# Editing a minibinder against thioredoxin

The target is thioredoxin from Magnetococcaceae.

Target sequence: MGYIEDITELQFENRVLDVGQPVLVKFWAEWCGNSRRMIPVLEEVAQQIHPAVQVVRMNIDHSPNLPGRFGVRGVPVFMLFDQGRIRDLRTGVMDEGEFTQWVEALIG

Starting binder, 73 residues: DELEGYEPERAESVVNKKTGKDYWVIIHFNKKEGKVAISYVEVSDLYGKFGFKFADESKEKELYEKVLKELLN

Every structure and binding outcome here is computed, and none has been measured.

## Y6E

With Y6E in the binder, the prediction is a mutant on par with the template, the best design so far and for now the starting sequence. Tyrosine and glutamate alike only graze target G71 and R73 from this loop. Elsewhere, binder D1 loses its salt bridge to target R73 and binder Y47 leaves target L66, while binder F50 gains target F70. The edit is not kept.

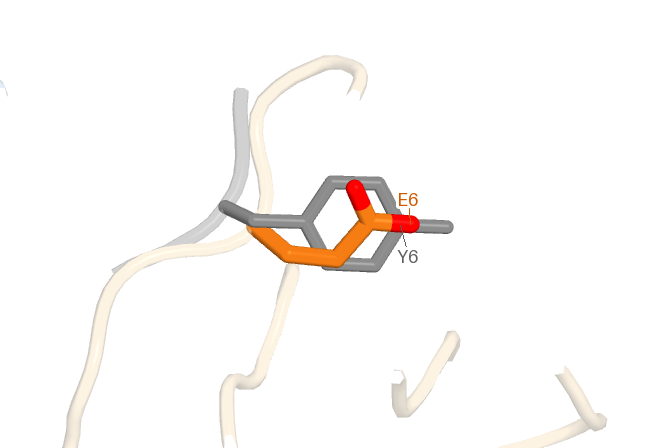
Y6E, with no target residue near enough to draw; close-ups show the old side chain in gray, the new in orange and target residues in blue. The close-ups each come from a single predicted structure, whose polar contacts are dashed; only those that persist from model to model count as bonds in the text.

## A11S

Predicted binding by the A11S mutant trails the template's by a wide margin. Alanine, on the binder's first strand, rests against target I86 and L89, and with serine no reliable complex emerges. A hydroxyl probably pays too much to shed its water between these greasy side chains.

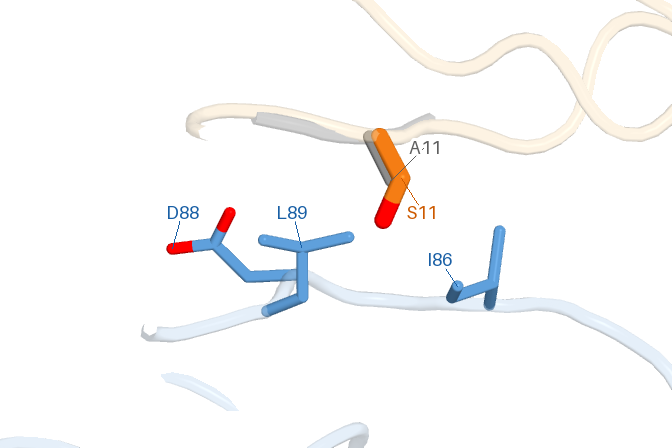
A11S laid onto the template's pose, beside target I86, D88 and L89.

## Y47I

In the models, the Y47I mutant seems to bind less strongly than the template. The loop tyrosine lies against target L66 and hydrogen-bonds through its backbone to target R69. Isoleucine does neither, and binder P8 also loses its backbone bond to target T91. Branching close to the main chain may distort the loop.

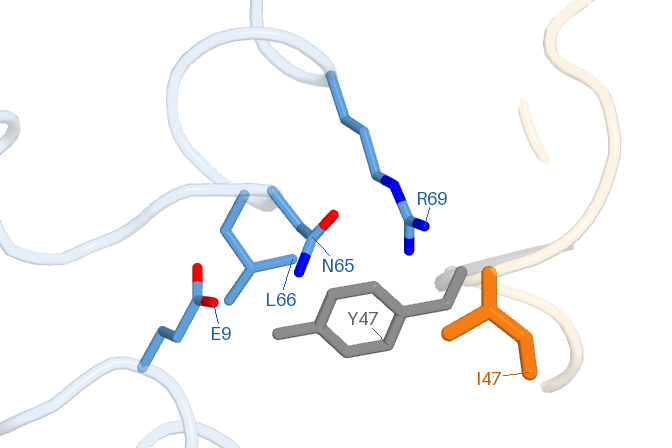
Y47I with target E9, N65, L66 and R69.

## E12V

The E12V mutant's affinity is estimated to be close to the template's. Both side chains merely brush target I86 from the first strand, so a greasier residue apparently has little to grip. Glutamate stays.

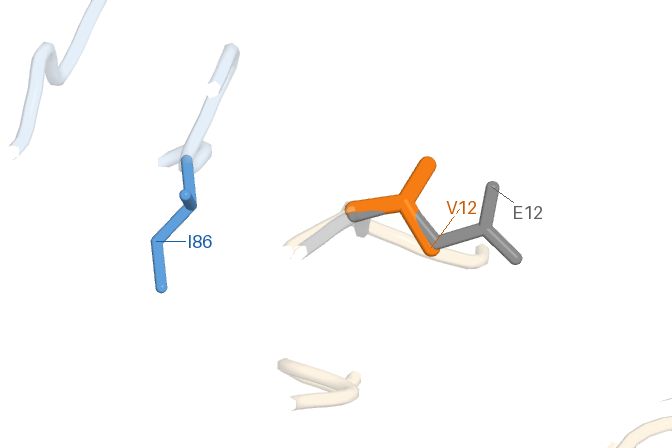
E12V beside target I86.

## G48R

Once G48R is in the sequence, affinity is expected to be far lower. The loop glycine makes a backbone hydrogen bond to target R69, and the mutant finds no convincing placement. Arginine may restrict a turn that needs glycine's flexibility, and it brings positive charge toward another arginine.

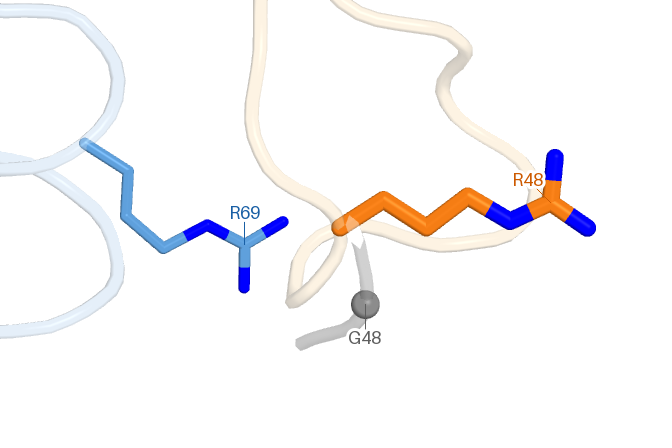
G48R beside target R69.

## S13D

S13D likely makes a poorer binder than the template. Serine, on the first strand, sits against target R85 and hydrogen-bonds to the backbone of target I86. Aspartate forms a salt bridge with R85 but gives up that bond, and binder W24 loses its own to the backbone of target G84. An exposed charge pair seems a poor trade for these backbone links.

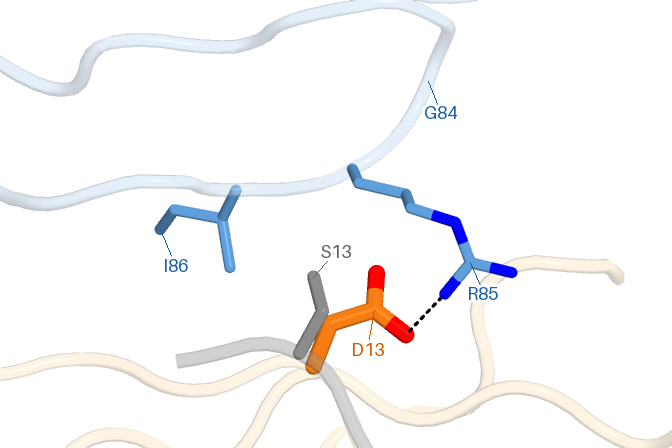
S13D with target G84, R85 and I86.

## Y47D

Computed binding by the Y47D mutant resembles the template's, and tyrosine stays. Aspartate gives up the packing on target L66 but, unlike isoleucine, preserves the backbone hydrogen bond to target R69. That suggests the loop's shape matters more here than the aromatic ring.

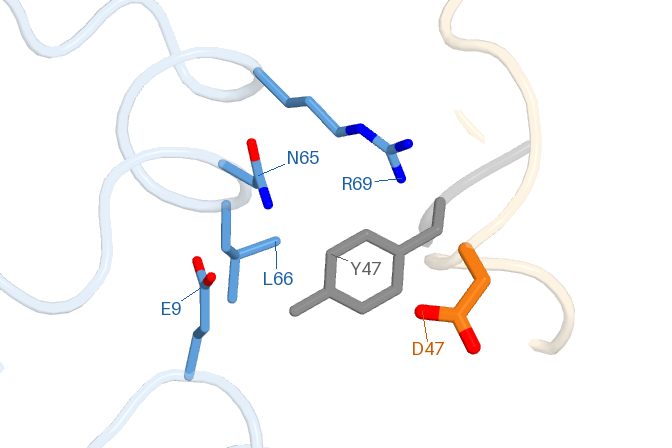
Y47D with target E9, N65, L66 and R69.

## S13F

The S13F mutant is predicted to bind much less strongly than the template. It yields no trustworthy arrangement on the target. Phenylalanine cannot replace serine's hydrogen bond to the backbone of target I86, and its ring may crowd target R85.

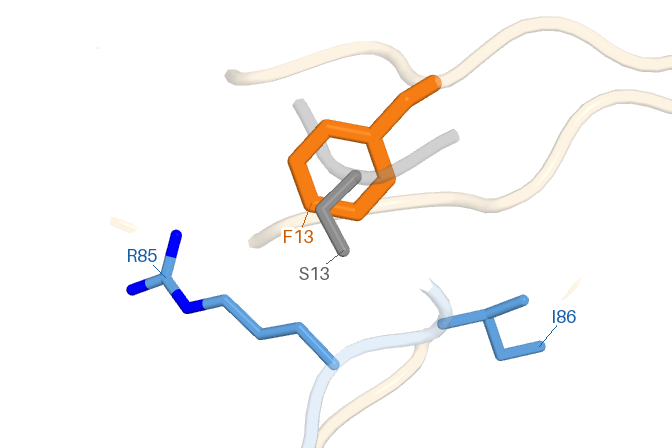
S13F with target R85 and I86.

## P8R

The estimate for P8R puts affinity far below the template's. Proline, on the first strand, nestles against target G71 and L89 while its backbone bonds to target T91. With arginine, the models settle on no dependable complex. A long, charged chain probably suits this spot poorly, and proline's rigidity is lost too.

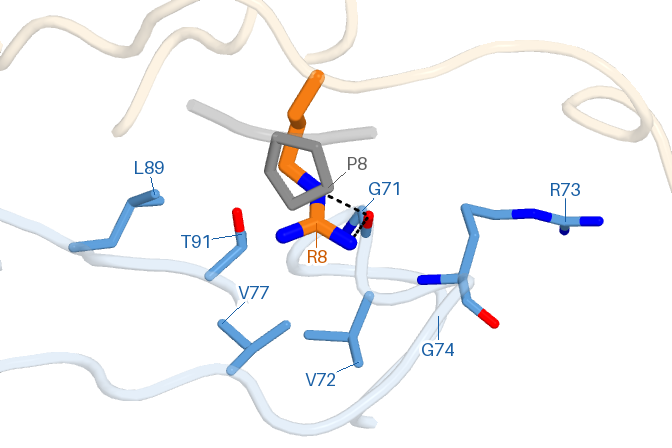
P8R among target G71, R73, L89 and T91.

## W24Y

With W24Y in place, affinity is expected to be higher. Tryptophan, on the second strand, covers target F12, L17, F70, F81 and I86 and hydrogen-bonds to the backbone of target G84. Tyrosine lets go of F12 and L17 but retains the rest. The contacts alone don't explain the gain, though the smaller ring may sit more comfortably. This mutant becomes the template.

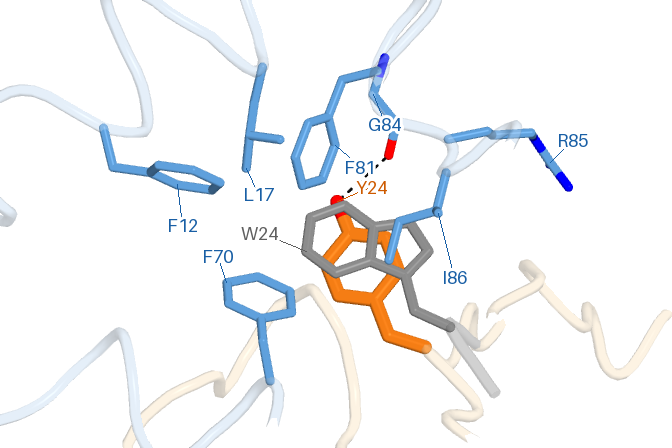
W24Y with target F12, L17, F70, F81, G84 and I86.

## D22N+Y24Q

D22N+Y24Q is likely a far poorer binder than the template. On the second strand, asparagine loses binder D22's salt bridge to target R85. Glutamine stays against target F70 and I86 and adds a bond to the I86 backbone, but leaves target F81. Contacts also shift elsewhere, with binder P8 leaving target G71. Losing either the charge or the ring could be responsible.

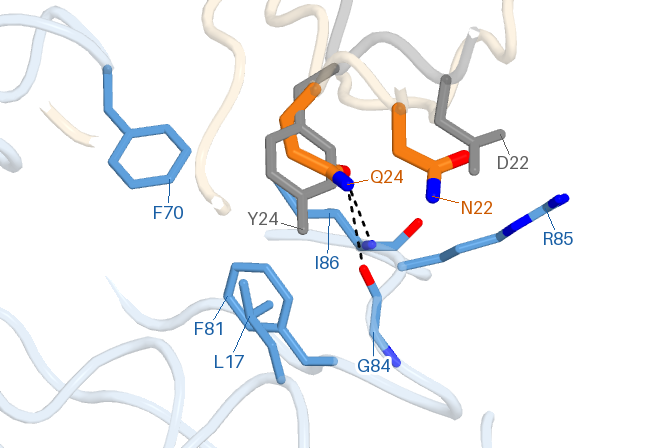
D22N+Y24Q with target F70, F81, G84, R85 and I86.

## A11E

Modelled binding by the A11E mutant falls far behind the template's, with no credible docking. Glutamate would push a charge into the nonpolar spot alanine fills against target I86 and L89. As with serine, burying a polar group is the likely problem.

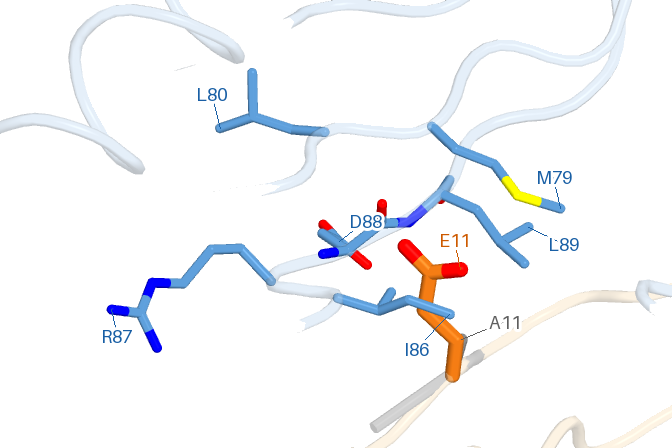
A11E laid onto the template's pose, near target M79, I86, D88 and L89.

## V43R

The models suggest that the V43R mutant binds more strongly than the template. The loop valine hardly reaches target L17. Arginine hydrogen-bonds to that residue's backbone, forms a salt bridge with target D18 and lies against target G84. Its length and hydrogen-bond donors seem to extend the rim of the interface, and the edit joins the template.

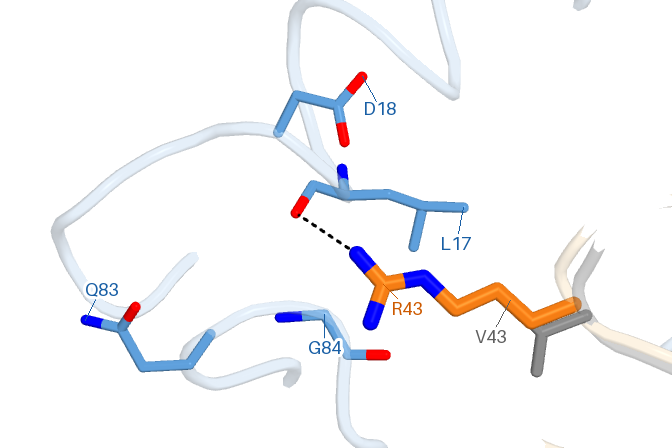
V43R with target L17, D18, Q83 and G84.

## R10H

The R10H mutant's estimated affinity is near the template's. Arginine skims target L89 from the first strand, and histidine skims target D88 and L89. Binder P8 picks up its backbone bond to target T91 and binder R43 bonds to the backbone of target Q83, without evident benefit. Arginine stays.

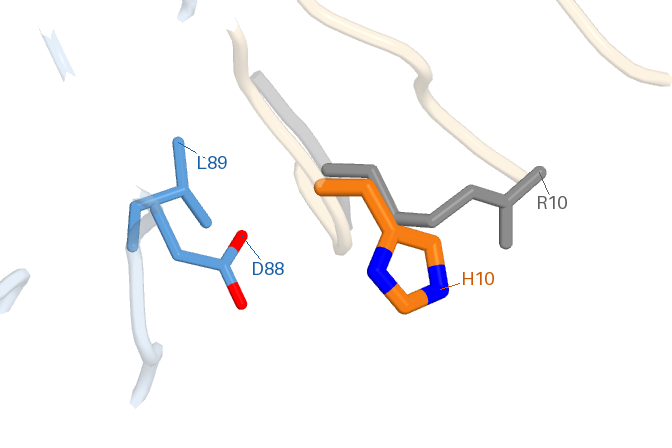
R10H beside target D88 and L89.

## D1N+E12L

Once D1N+E12L is in the sequence, affinity is predicted to be about unchanged. Asparagine gives up the binder's N-terminal salt bridge to target R73, while leucine, like glutamate, only brushes target I86. Binder R43 again reaches the backbone of target Q83. The salt bridge looks dispensable, but neither edit is kept.

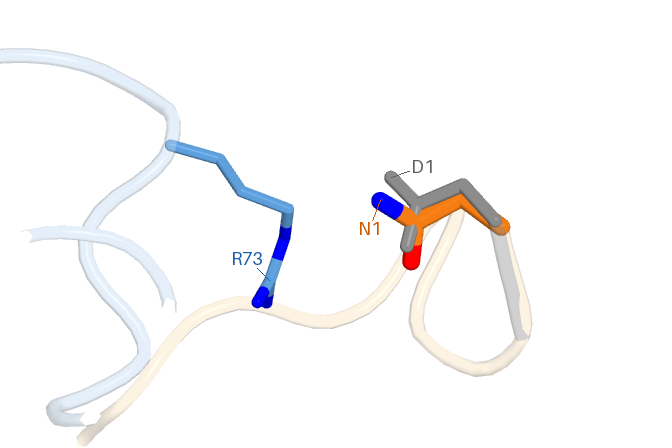
D1N beside target R73.

## R43V+F50Y

R43V+F50Y likely gives a poorer binder than the template. Returning to valine removes arginine's contacts with target L17, D18 and G84. Loop position 50 lies against target R69 with either ring. Given the earlier gain from V43R, the reversal is the natural suspect, although F50Y is not tested alone.

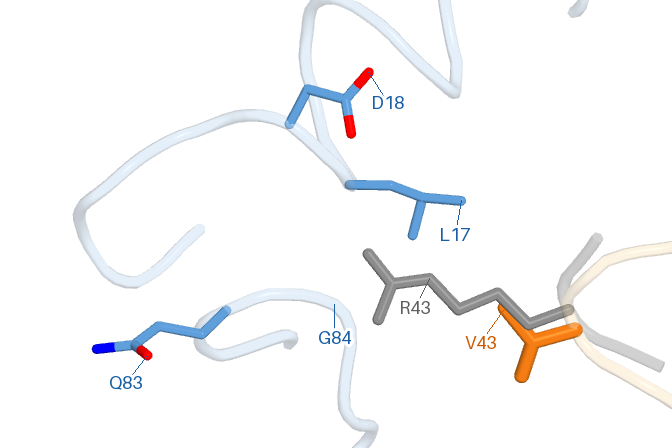
R43V with target L17, D18, Q83 and G84.

## A11L+E12Q

Predicted binding by the A11L+E12Q mutant lags far behind the template's. Leucine reaches beyond target I86 and L89 to F70 and M79, while glutamine drifts off the target. Binder P8 loses target L89, and binder Y47 gains a bond to the backbone of target E9. Since position 12 has tolerated other edits, leucine may be wedging the strand away, but this pair cannot establish that.

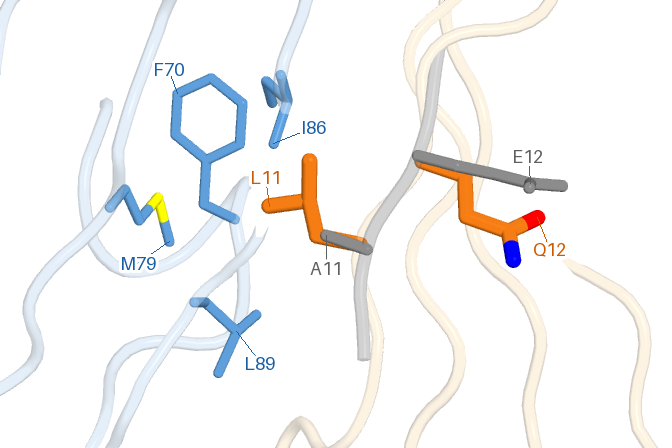
A11L+E12Q with target F70, M79, I86 and L89.

## R10I

The R10I mutant appears, by prediction, to bind less strongly than the template. Isoleucine grazes target L89 just as arginine does, so its own contacts don't explain the drop. Binder P8 again loses L89 as binder Y47 bonds to the backbone of target E9, hinting at an unfavorable shift that histidine avoids.

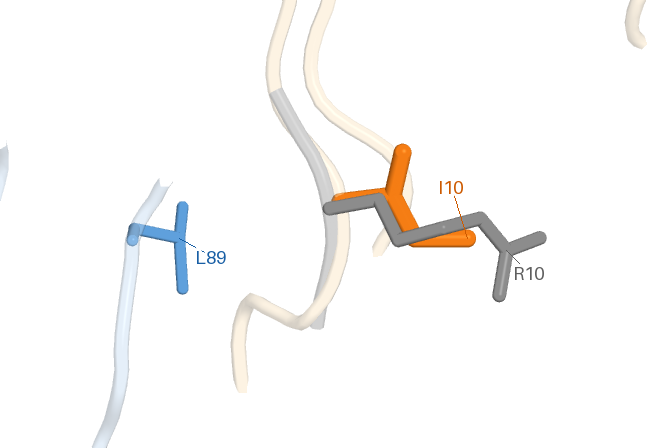
R10I beside target L89.

## E9L+F50W

Affinity for E9L+F50W is estimated to be higher than the template's. On the first strand, leucine only skims target L89, as glutamate does. Tryptophan keeps phenylalanine's contact with target R69 and extends to target F70, which binder L46 now also touches. Binder P8 bonds to target T91, and binder R43 swaps its salt bridge with target D18 for a bond to the Q83 backbone. Binder Y24 leaves target F81, and binder Y47 leaves target N65.

Fuller coverage of F70 is a plausible reason for the gain, but neither edit is isolated. Both are carried forward.

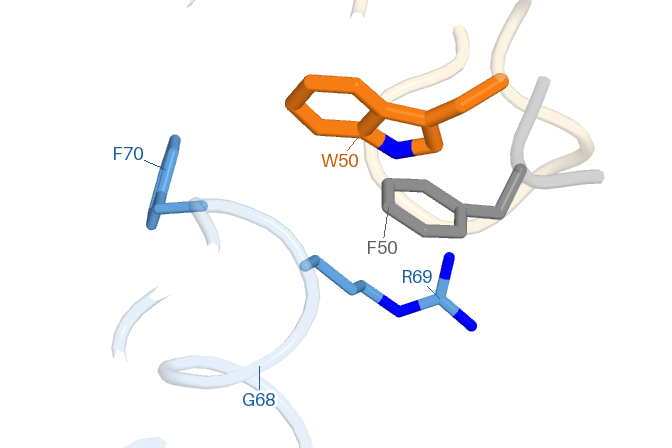
F50W with target G68, R69 and F70.

## What this target wants

The best design carries E9L+W24Y+V43R+F50W. It has a confidently modelled interface and is predicted to bind far better than the starting binder.

Final sequence: DELEGYEPLRAESVVNKKTGKDYYVIIHFNKKEGKVAISYVERSDLYGKWGFKFADESKEKELYEKVLKELLN

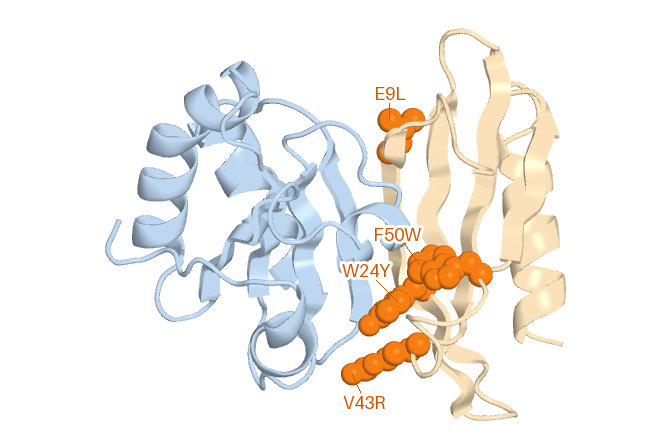
The final complex, with the target pale blue, the binder pale orange and side chains that differ from the start as orange spheres.

Along the target strand from R85 to T91, the predictions favor compact binder residues: proline at 8 against target G71 and L89, alanine at 11 against target I86 and L89, and serine at 13 bonding to the I86 backbone. Polar groups at 11 and bulk at any of these positions are best avoided, as is aspartate at 13.

Around target F70, they favor a nonpolar cover from binder Y24, I26, L46 and W50, with tyrosine preferred to tryptophan at 24. The support for W50, and for D22's charge opposite target R85, comes only from paired edits. At the rim, arginine at 43 suits the target's backbone near Q83 and G84.

Against target R69, the predictions favor preserving the binder loop's backbone hydrogen bonds, with glycine at 48 and tyrosine or aspartate, rather than isoleucine, at 47. Binder positions 1, 6 and 12 look forgiving, and 10 accepts histidine but not isoleucine. Throughout, close fit and backbone hydrogen bonds appear to matter more than added bulk or any single salt bridge.